The target was a Cupin type-2 domain-containing protein.

Target sequence: MPPIDLTETADALPEAWSSLPLGLPGPTALKVLRMDGRPLPPERHDAAEALLVLDGVLRLLVDGVPVELRAGQLFVVGAGVEHAVAPGSTGTLVLVEPAAAA

Starting antibody Fv, numbered sequentially along its heavy and light chains: VH: EVQLVESGGGLVQPGGSLRLSCAASGLTFSDDDMSWVRQAPGKGLEWVSVFGLKGRTNNADSVKGRFTISRDNSKNTLYLQMNSLRAEDTAVYYCARIAVVTDNGVWGQGTTVTVSS VL: DIQMTQSPSSLSASVGDRVTITCRASQSILFALNWYQQKPGKAPKLLIYAASTLASGVPSRFSGSGSGTDFTLTISSLQPEDFAIYYCQELYNYYDSMTFGPGTKVDIK

The two are predicted to dock like this:
């Protein structure tokens, strides 16, 4: 399989904050999305997810505590931990999370 | 110990042009979003323009088409080119980094622009 | 565009009073709100960011609350140095417009 250029893939997506699955074997999903500066409401998930900033910045509130990720940084949000995307998050975000249940 | 110092303000006639500068110490502009915010005499604060990461820029509708924000990374300096100036552009102009989720906000002291016949 | 209003436009209060200032957005801005204090001839000073987080060095008598469209800045016991104009700012439209409220002037009674 040819290598995937994550930045080019994210830039080609029609919508910001809409993730594209990249195809992993097994129970784990690898996804990419484009961040556009818009904040997102608080959410939480039944399982942990990893957030990797490829370029730009991700600004989070994690249980109300600010976390800022820059290019090359990764953060794992634990299961049940509330998190929100703050304004000014921009660039390419890679997600690692459980694959969707059938 | 981040400092922002604006300069380039002055008296100018309507229709004229002026370029404001914002010199930074203790921060690298290429790593941050930077804004211009203005305040007319006796009035409130008005966001004017942003120079963001990856070169993303925008201007407030009130100045769109007349003002251009730019950055010179080699001089660590932010600029605001103001063309077709009007009396309502009279204000103190602040250079600022706006805090979002970390306590990293910083404002300069401002530079005064007066647009008068 | 998001319109921001503040209430009241001005107030008079005595040292020791509890002061409450309200900021309203024309649509939900989630938690994307800053509060500033400004004294004459000075740049604005950040008090609160992300609606409720106190900026470093700001006295604990200041607090922020709210989310969505309605936000409140509270000064629990007004001090002489707190007489100033207070502004809110929305950061929801971060790269498009970051609209300030019109300000609330707090004067000595």
């Amino acid at each position: 399989m040819p290598p995937i250029d994550l930045t080019e893939t994210a830039d080609a997506l029609p919508e910001a904050w809409s993730s594209l699955p990249l195809g992993l074997p097994g129970p784990t999903a690898l996804k990419v999305l484009r961040m556009d500066g818009r904040p997102l409401p608080p959410e939480r998930h039944d399982a942990a997810e990893a957030l990797l900033v490829l370029d730009g910045v991700l600004r989070l509130l994690v249980d109300g505590v600010p976390v800022e990720l820059r290019a090359g940084q990764l953060f794992v949000v634990g299961a049940g931990v509330e998190h929100a995307v703050a304004p000014g998050s921009t660039g390419t975000l890679v997600l690692v999370e459980p694959a969707a249940a059938a | 110990e981040v400092q922002l110092v604006e300069s380039g303000g002055g008296l100018v006639q309507p229709g004229g042009s002026l370029r404001l500068s914002c010199a930074a110490s203790g921060l690298t502009f290429s790593d941050d979003d930077m804004s211009w915010v203005r305040q007319a005499p006796g009035k409130g604060l008005e966001w004017v323009s942003v120079f963001g990461l990856k070169g993303r820029t925008n201007n407030a509708d009130s100045v769109k088409g007349r003002f251009t924000i730019s950055r010179d990374n080699s001089k660590n300096t932010l600029y605001l080119q103001m063309n077709s100036l009007r009396a309502e552009d009279t204000a103190v102009y602040y250079c600022a980094r706006i805090a979002v989720v970390t306590d990293n906000g910083v404002w300069g002291q401002g530079t005064t622009v007066t647009v008068s016949s | 565009d998001i319109q921001m209003t503040q209430s009241p436009s001005s107030l008079s209060a005595s040292v020791g009073d509890r002061v409450t200032i309200t900021c309203r957005a024309s649509q939900s801005i989630l938690f994307a709100l800053n509060w500033y204090q400004q004294k004459p001839g000075k740049a604005p000073k950040l008090l609160i960011y992300a609606a409720s987080t106190l900026a470093s060095g700001v006295p604990s008598r200041f607090s922020g609350s709210g989310s969505g469209t309605d936000f409140t800045l509270t000064i629990s016991s007004l001090q002489p140095e707190d007489f100033a104009i207070y502004y809110c700012q929305e950061l929801y439209n971060y790269y498009d417009s970051m609209t300030f409220g019109p300000g609330t002037k707090v004067d000595i009674k």

All structures here were modelled, so every effect on binding is a prediction rather than a measurement.

## Candidate 1: heavy D33K

Heavy D33K, a charge reversal in CDR-H1, lowered predicted affinity. The aspartate had formed a salt bridge with target R59, whereas the lysine paired with target E82 in a different pose. Repulsion from the arginine may have encouraged the move. The starting antibody remained the working design.

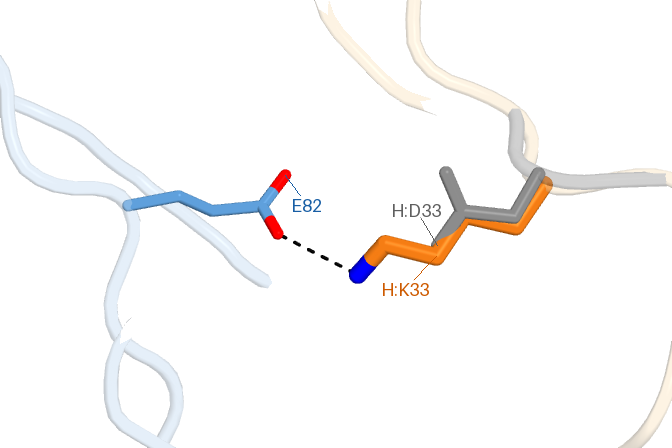
Heavy D33K near target E82, with the old binder laid onto the new pose (old side chain gray, new one orange, target residues blue). Each close-up shows one of several predicted models, with close polar atoms joined by dashes; the description keeps to bonds found in a majority of the models.

## Candidate 2: heavy D31W, light Y94T

With heavy D31W in CDR-H1 and light Y94T in CDR-L3, the modelled interaction became much weaker. Heavy D31 had made a backbone hydrogen bond to target R70, and the light Y94 ring had rested against target P87 and G88. No reliable pose emerged, so neither edit could be singled out, and both were dropped.

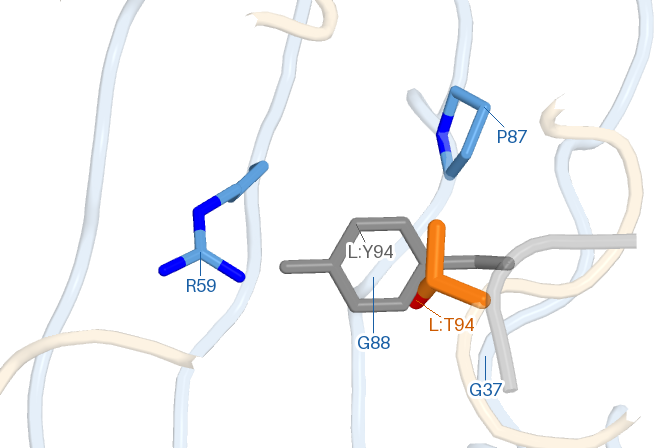
Light Y94T with target G37, R59, P87 and G88.

## Candidate 3: light Y49W

The framework edit light Y49W raised predicted affinity. The tyrosine had made no consistent contact, but tryptophan lay against target L61 and P66. Its larger ring system probably spanned a gap to this nonpolar patch. The edit entered the working design.

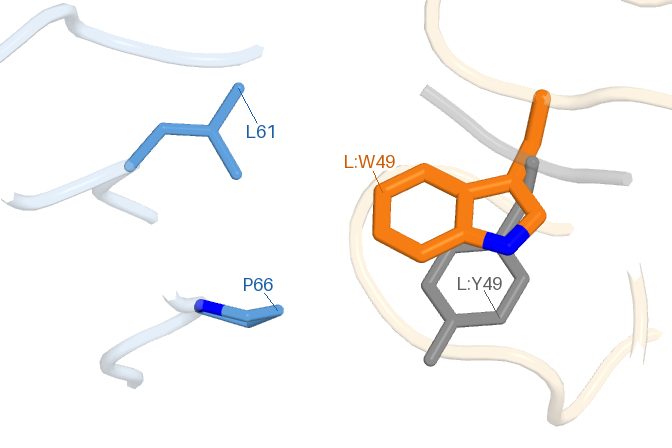
Light Y49W beside target L61 and P66.

## Candidate 4: heavy K54S, V101A

Pairing heavy K54S in CDR-H2 with heavy V101A in CDR-H3 left predicted affinity about the same. Serine gave up the lysine's salt bridge to target D55, while alanine kept the valine's contact with target R59 but lost P66 and A86. The contacts did not explain why this cost so little. Neither edit was kept.

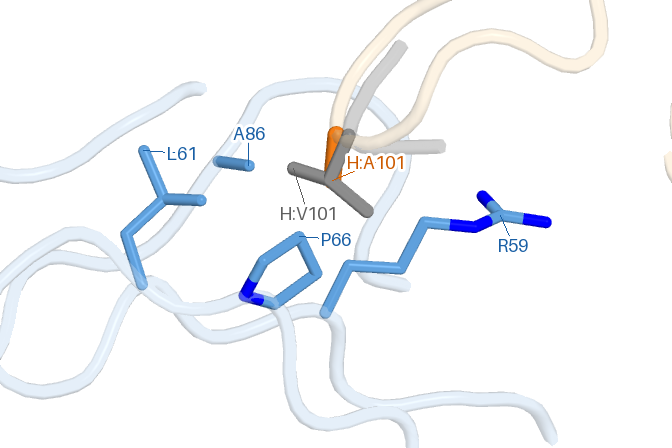
Heavy V101A with target R59, L61, P66 and A86.

## Candidate 5: heavy V101F, T102G

Heavy V101F and T102G, neighbours in CDR-H3, strengthened the modelled interaction. Phenylalanine retained the valine's contacts with target R59, P66 and A86 and extended to L61, V67 and E68. Glycine, like the threonine before it, only grazed target P66. Broader coverage by the ring was a plausible cause, though the glycine may have helped the loop settle. Both edits joined the working design.

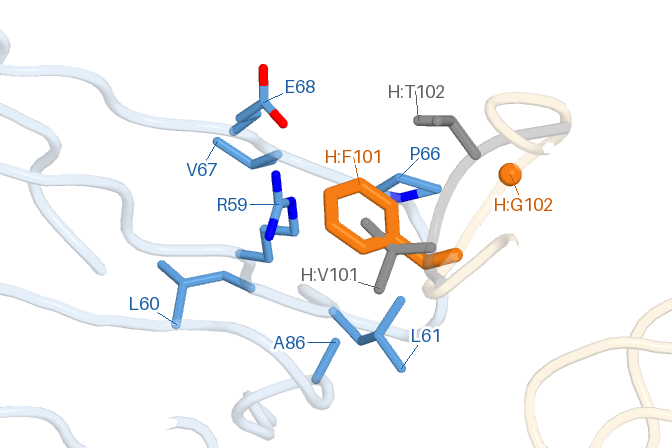
Heavy V101F and T102G with target R59, L61, P66, V67, E68 and A86.

## Candidate 6: heavy D31E, D33E

Lengthening two CDR-H1 acids through heavy D31E and D33E gave lower predicted affinity. Heavy E31 kept the backbone hydrogen bond to target R70, and heavy E33 formed a salt bridge with target R59, which the aspartate only brushed in the working design. However, heavy D32 lost its bridge to target R70, suggesting that spacing mattered as well as charge. The aspartates stayed.

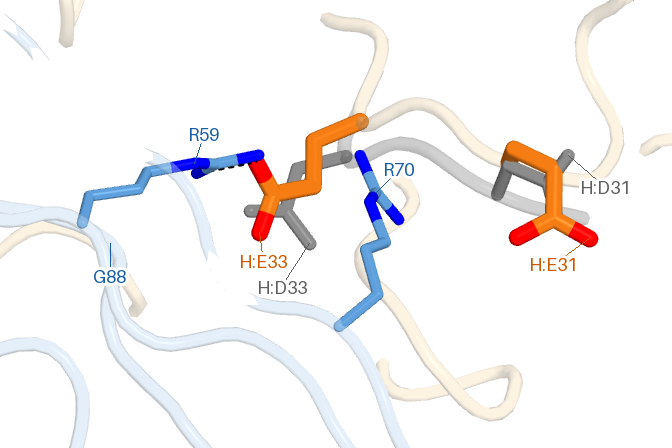
Heavy D31E and D33E with target R59, R70 and G88.

## Candidate 7: heavy G102L

The modelled interaction weakened with heavy G102L in CDR-H3. Leucine pressed against target P66, which glycine had hardly reached, but light W49 lost its own contact with that proline. The salt bridge from heavy D32 to target R70 also disappeared. The added bulk may have crowded out a useful neighbour, and glycine was retained.

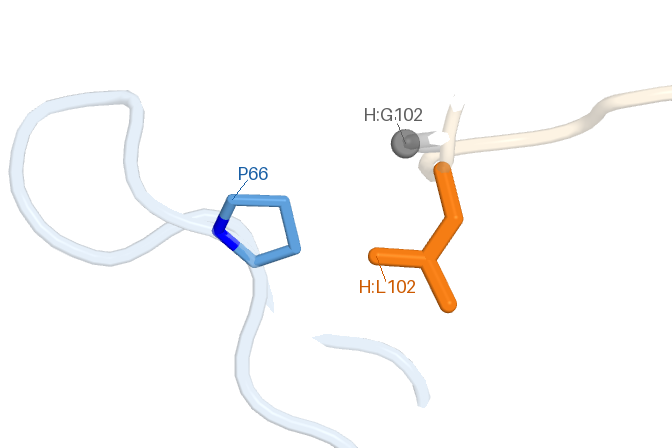
Heavy G102L beside target P66.

## Candidate 8: light Y94D, Y95R

Light Y94D and Y95R put charges into CDR-L3, and predicted affinity fell sharply. Light Y94 had covered target P87 and G88, whereas aspartate merely skimmed target G37 and G88. Arginine kept the light Y95 contact with target T90 but lost G37.

Elsewhere, heavy K54 gained a salt bridge to target D11, while heavy L53 and V100 let go of target V57 and R59, respectively. Flat rings probably suited this glycine- and proline-rich surface better than charges did. Both tyrosines stayed.

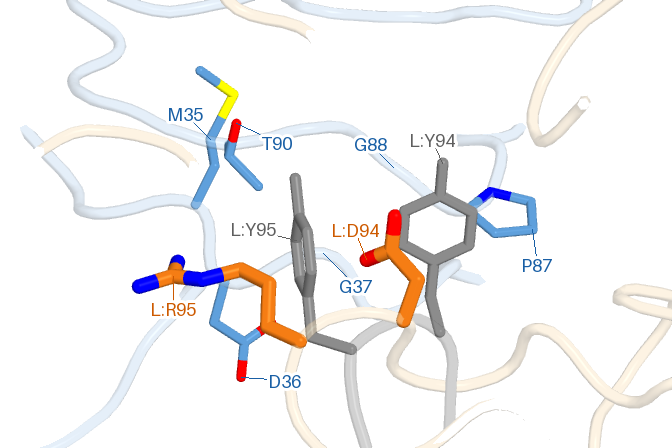
Light Y94D and Y95R with target D36, G37, P87, G88 and T90.

## Candidate 9: light L30K, W49Y

Combining light L30K in CDR-L1 with the framework reversion light W49Y made the modelled interaction far weaker. The leucine had nestled against target P39, L40 and P41, and the tryptophan against target L61 and P66. Both nonpolar contacts may have suffered, but the new pose was too uncertain to tell. The pair was discarded.

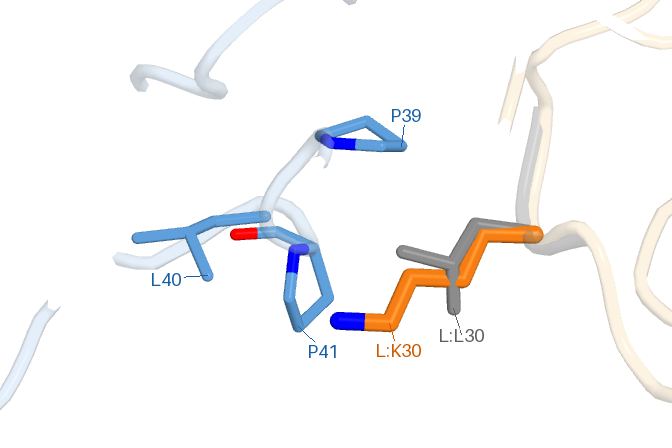
Light L30K with target P39, L40 and P41, the variant laid onto the earlier design's pose.

## Candidate 10: light L30P

Predicted affinity dropped with light L30P in CDR-L1. Where leucine had spanned target P39, L40 and P41, proline reached only P41. Light A32 picked up target P39, but heavy D32 lost its salt bridge to target R70. Proline's shorter reach or constrained backbone could have been responsible. The working design kept leucine.

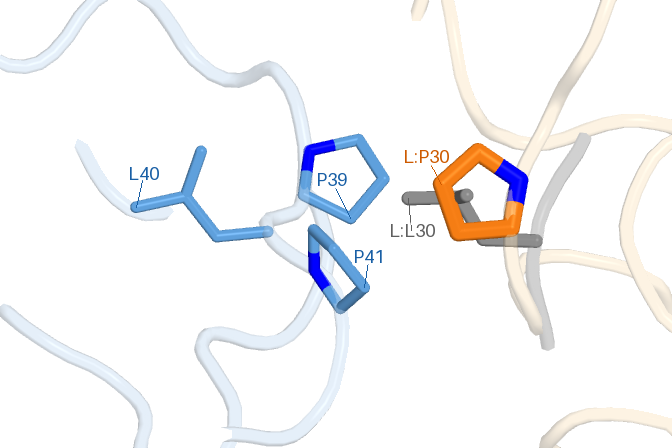
Light L30P beside target P39, L40 and P41.

## Candidate 11: heavy L53D

Heavy L53D in CDR-H2 produced a weaker modelled interaction. Leucine's packing against target V57 and T90 gave way to a hydrogen bond with T90. Light Y94 gained contact with target G37, but heavy D31 and D32 both lost their bonds to target R70. The new hydrogen bond apparently could not repay these losses, and the edit was set aside.

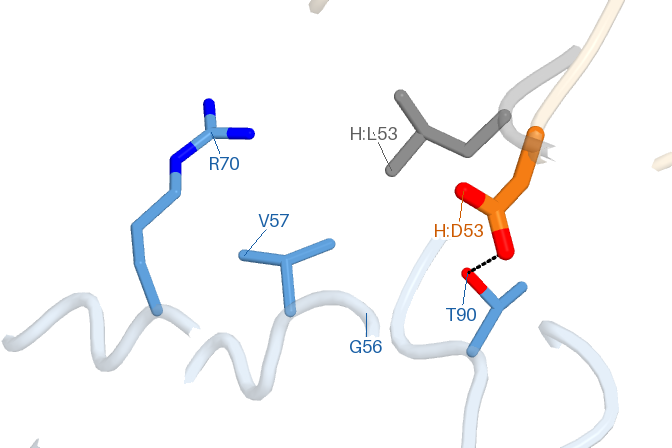
Heavy L53D with target G56, V57, R70 and T90.

## Candidate 12: heavy F101G, light Y94T

Heavy F101G in CDR-H3 and light Y94T in CDR-L3 together gave much lower predicted affinity. The phenylalanine's broad footprint shrank to glancing contacts with target P66, A86 and P87, and threonine held target G88 but not P87. Heavy L53 also shifted from target V57 to G56, and light Y95 lost target G37. Removing both rings likely left too little surface buried. Neither edit was carried forward.

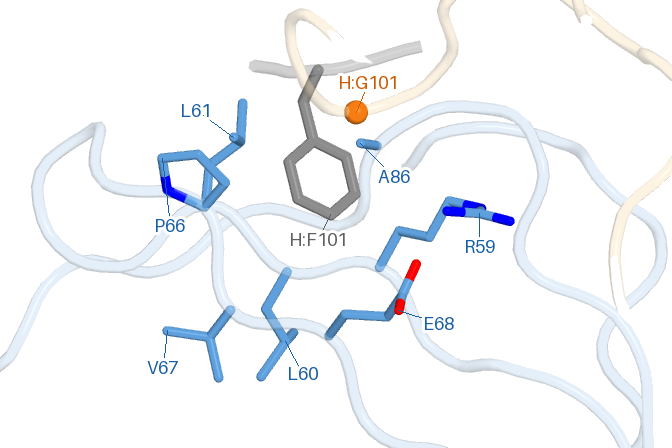
Heavy F101G with target R59, L61, P66, V67, E68 and A86.

## Candidate 13: light F31K, Y94Q

After light F31K in CDR-L1 and light Y94Q in CDR-L3, the modelled interaction was greatly weakened. Phenylalanine had sat on target L61, A84 and A86, a nonpolar patch presumably ill suited to lysine, which found no stable contact. Glutamine lost target P87 and scarcely met G88.

Light N93 gained a hydrogen bond to the target D36 backbone and contacts with G37 and R38. Against that, heavy D32, V100 and F101 lost target R70, R59 and E68, respectively. The working design was unchanged.

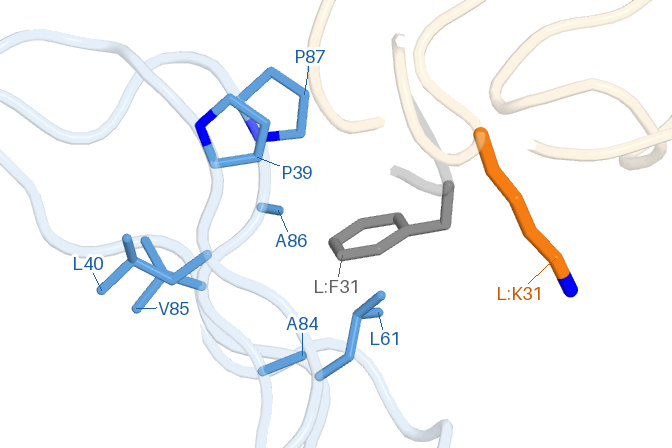
Light F31K with target L61, A84, V85, A86 and P87.

## Candidate 14: heavy F101V, light L30S

The CDR-H3 reversion heavy F101V, alongside light L30S in CDR-L1, reduced predicted affinity. Valine still met target R59, P66 and A86 but no longer L61, V67 or E68. Serine lost target P39 and L40 and only brushed P41. Either loss of packing could have contributed, and both edits were dropped.

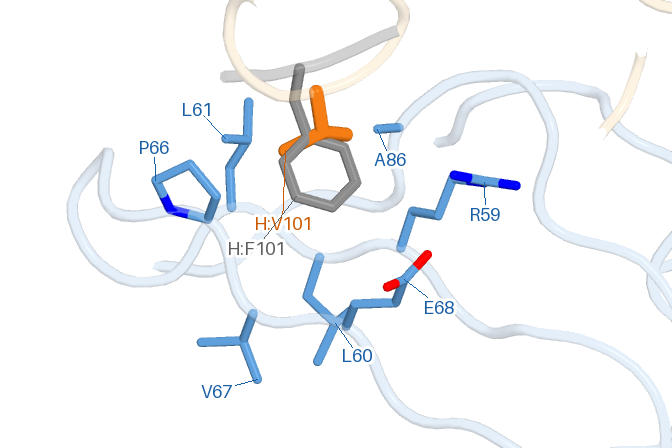
Heavy F101V with target R59, L61, P66, V67, E68 and A86.

## Candidate 15: heavy N104D, light N93S

With heavy N104D in CDR-H3 and light N93S in CDR-L3, the modelled interaction grew stronger. Neither position touched the target consistently, before or after. Elsewhere, heavy K54 settled against target G56, T90 and G91, while heavy F101 lost target V67 and E68. An indirect effect on loop shape was possible, but the contacts offered no clear explanation. Both edits went into the working design.

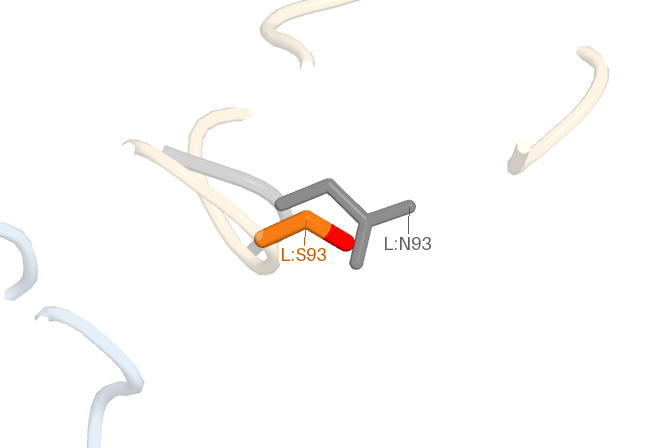
Light N93S, with no target residue close enough to be drawn.

## Candidate 16: light W49F, L91V

Light W49F in the framework and light L91V in CDR-L3 lowered predicted affinity. Phenylalanine failed to hold the tryptophan's contacts with target L61 and P66, while valine preserved the leucine's contact with target P87. Heavy K54, heavy V100 and light Y94 also lost target G56, R59 and G37, respectively. The smaller ring was a likely contributor, echoing the original tyrosine, although its effect was not isolated. Neither edit was adopted.

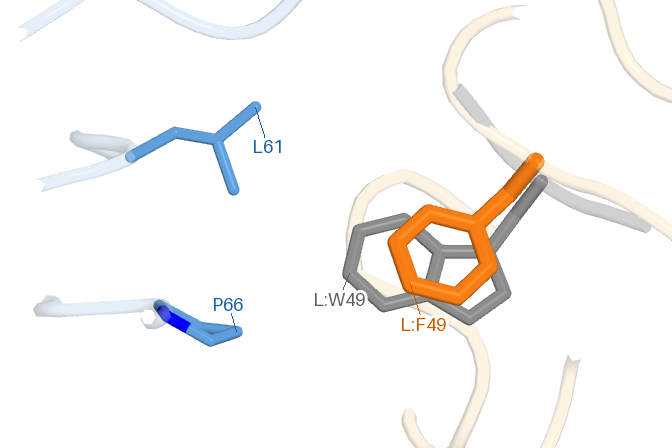
Light W49F with target L61 and P66.

## Candidate 17: heavy L53P, light F31L

Predicted affinity was far lower with heavy L53P in CDR-H2 and light F31L in CDR-L1. Heavy L53 had touched target V57 and T90, and light F31 had touched target P39, L61, A84 and A86. Neither replacement made lasting contact. Heavy D31 and D32 also released target R70, and heavy K54 lost target G56. Nonpolar character alone seemed insufficient without a matching shape, and the edits were left out.

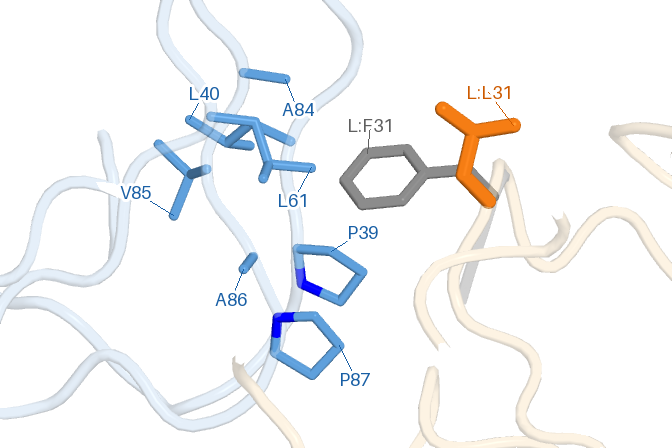
Light F31L with target P39, L61, A84 and A86.

## The final design

Candidate 15 was the best overall, with much higher predicted affinity than the starting antibody and a confidently modelled interface. It carried heavy V101F, T102G and N104D, plus light Y49W and N93S.

Final sequence: VH: EVQLVESGGGLVQPGGSLRLSCAASGLTFSDDDMSWVRQAPGKGLEWVSVFGLKGRTNNADSVKGRFTISRDNSKNTLYLQMNSLRAEDTAVYYCARIAVFGDDGVWGQGTTVTVSS VL: DIQMTQSPSSLSASVGDRVTITCRASQSILFALNWYQQKPGKAPKLLIWAASTLASGVPSRFSGSGSGTDFTLTISSLQPEDFAIYYCQELYSYYDSMTFGPGTKVDIK

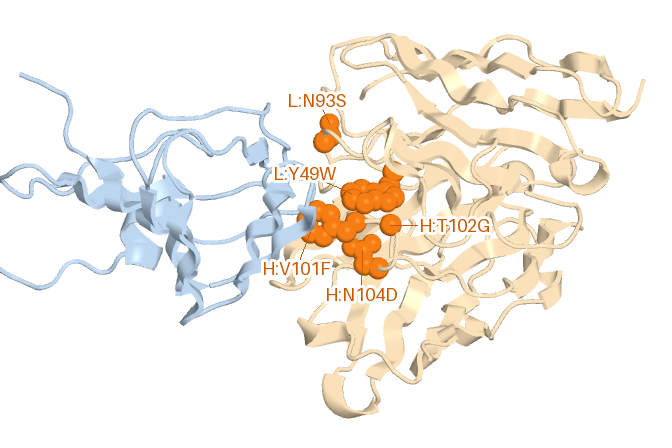
The whole final complex, with the target pale blue, the binder pale orange and side chains that differ from the start as orange spheres.

## What this target wanted

The predictions favored large aromatic side chains on the nonpolar surface around target L61, P66, A84 and A86, supplied by heavy F101, light F31 and light W49. Of these, only the tryptophan's benefit was isolated. They also favored light Y94 and Y95 against the target's G37 and P87–T90 loops, with light L30 on target P39–P41 and heavy L53 on target V57 and T90.

For polar contacts, the predictions favored short acids at heavy 31–33, facing target R70 and R59. The salt bridge from heavy K54 to target D55 appeared less important. The changes to avoid were reversing or lengthening those CDR-H1 acids, adding bulk at heavy 102, and replacing the contacting rings and leucines with charged or much smaller residues. A new salt bridge or hydrogen bond did not raise predicted affinity when established contacts were lost along with it.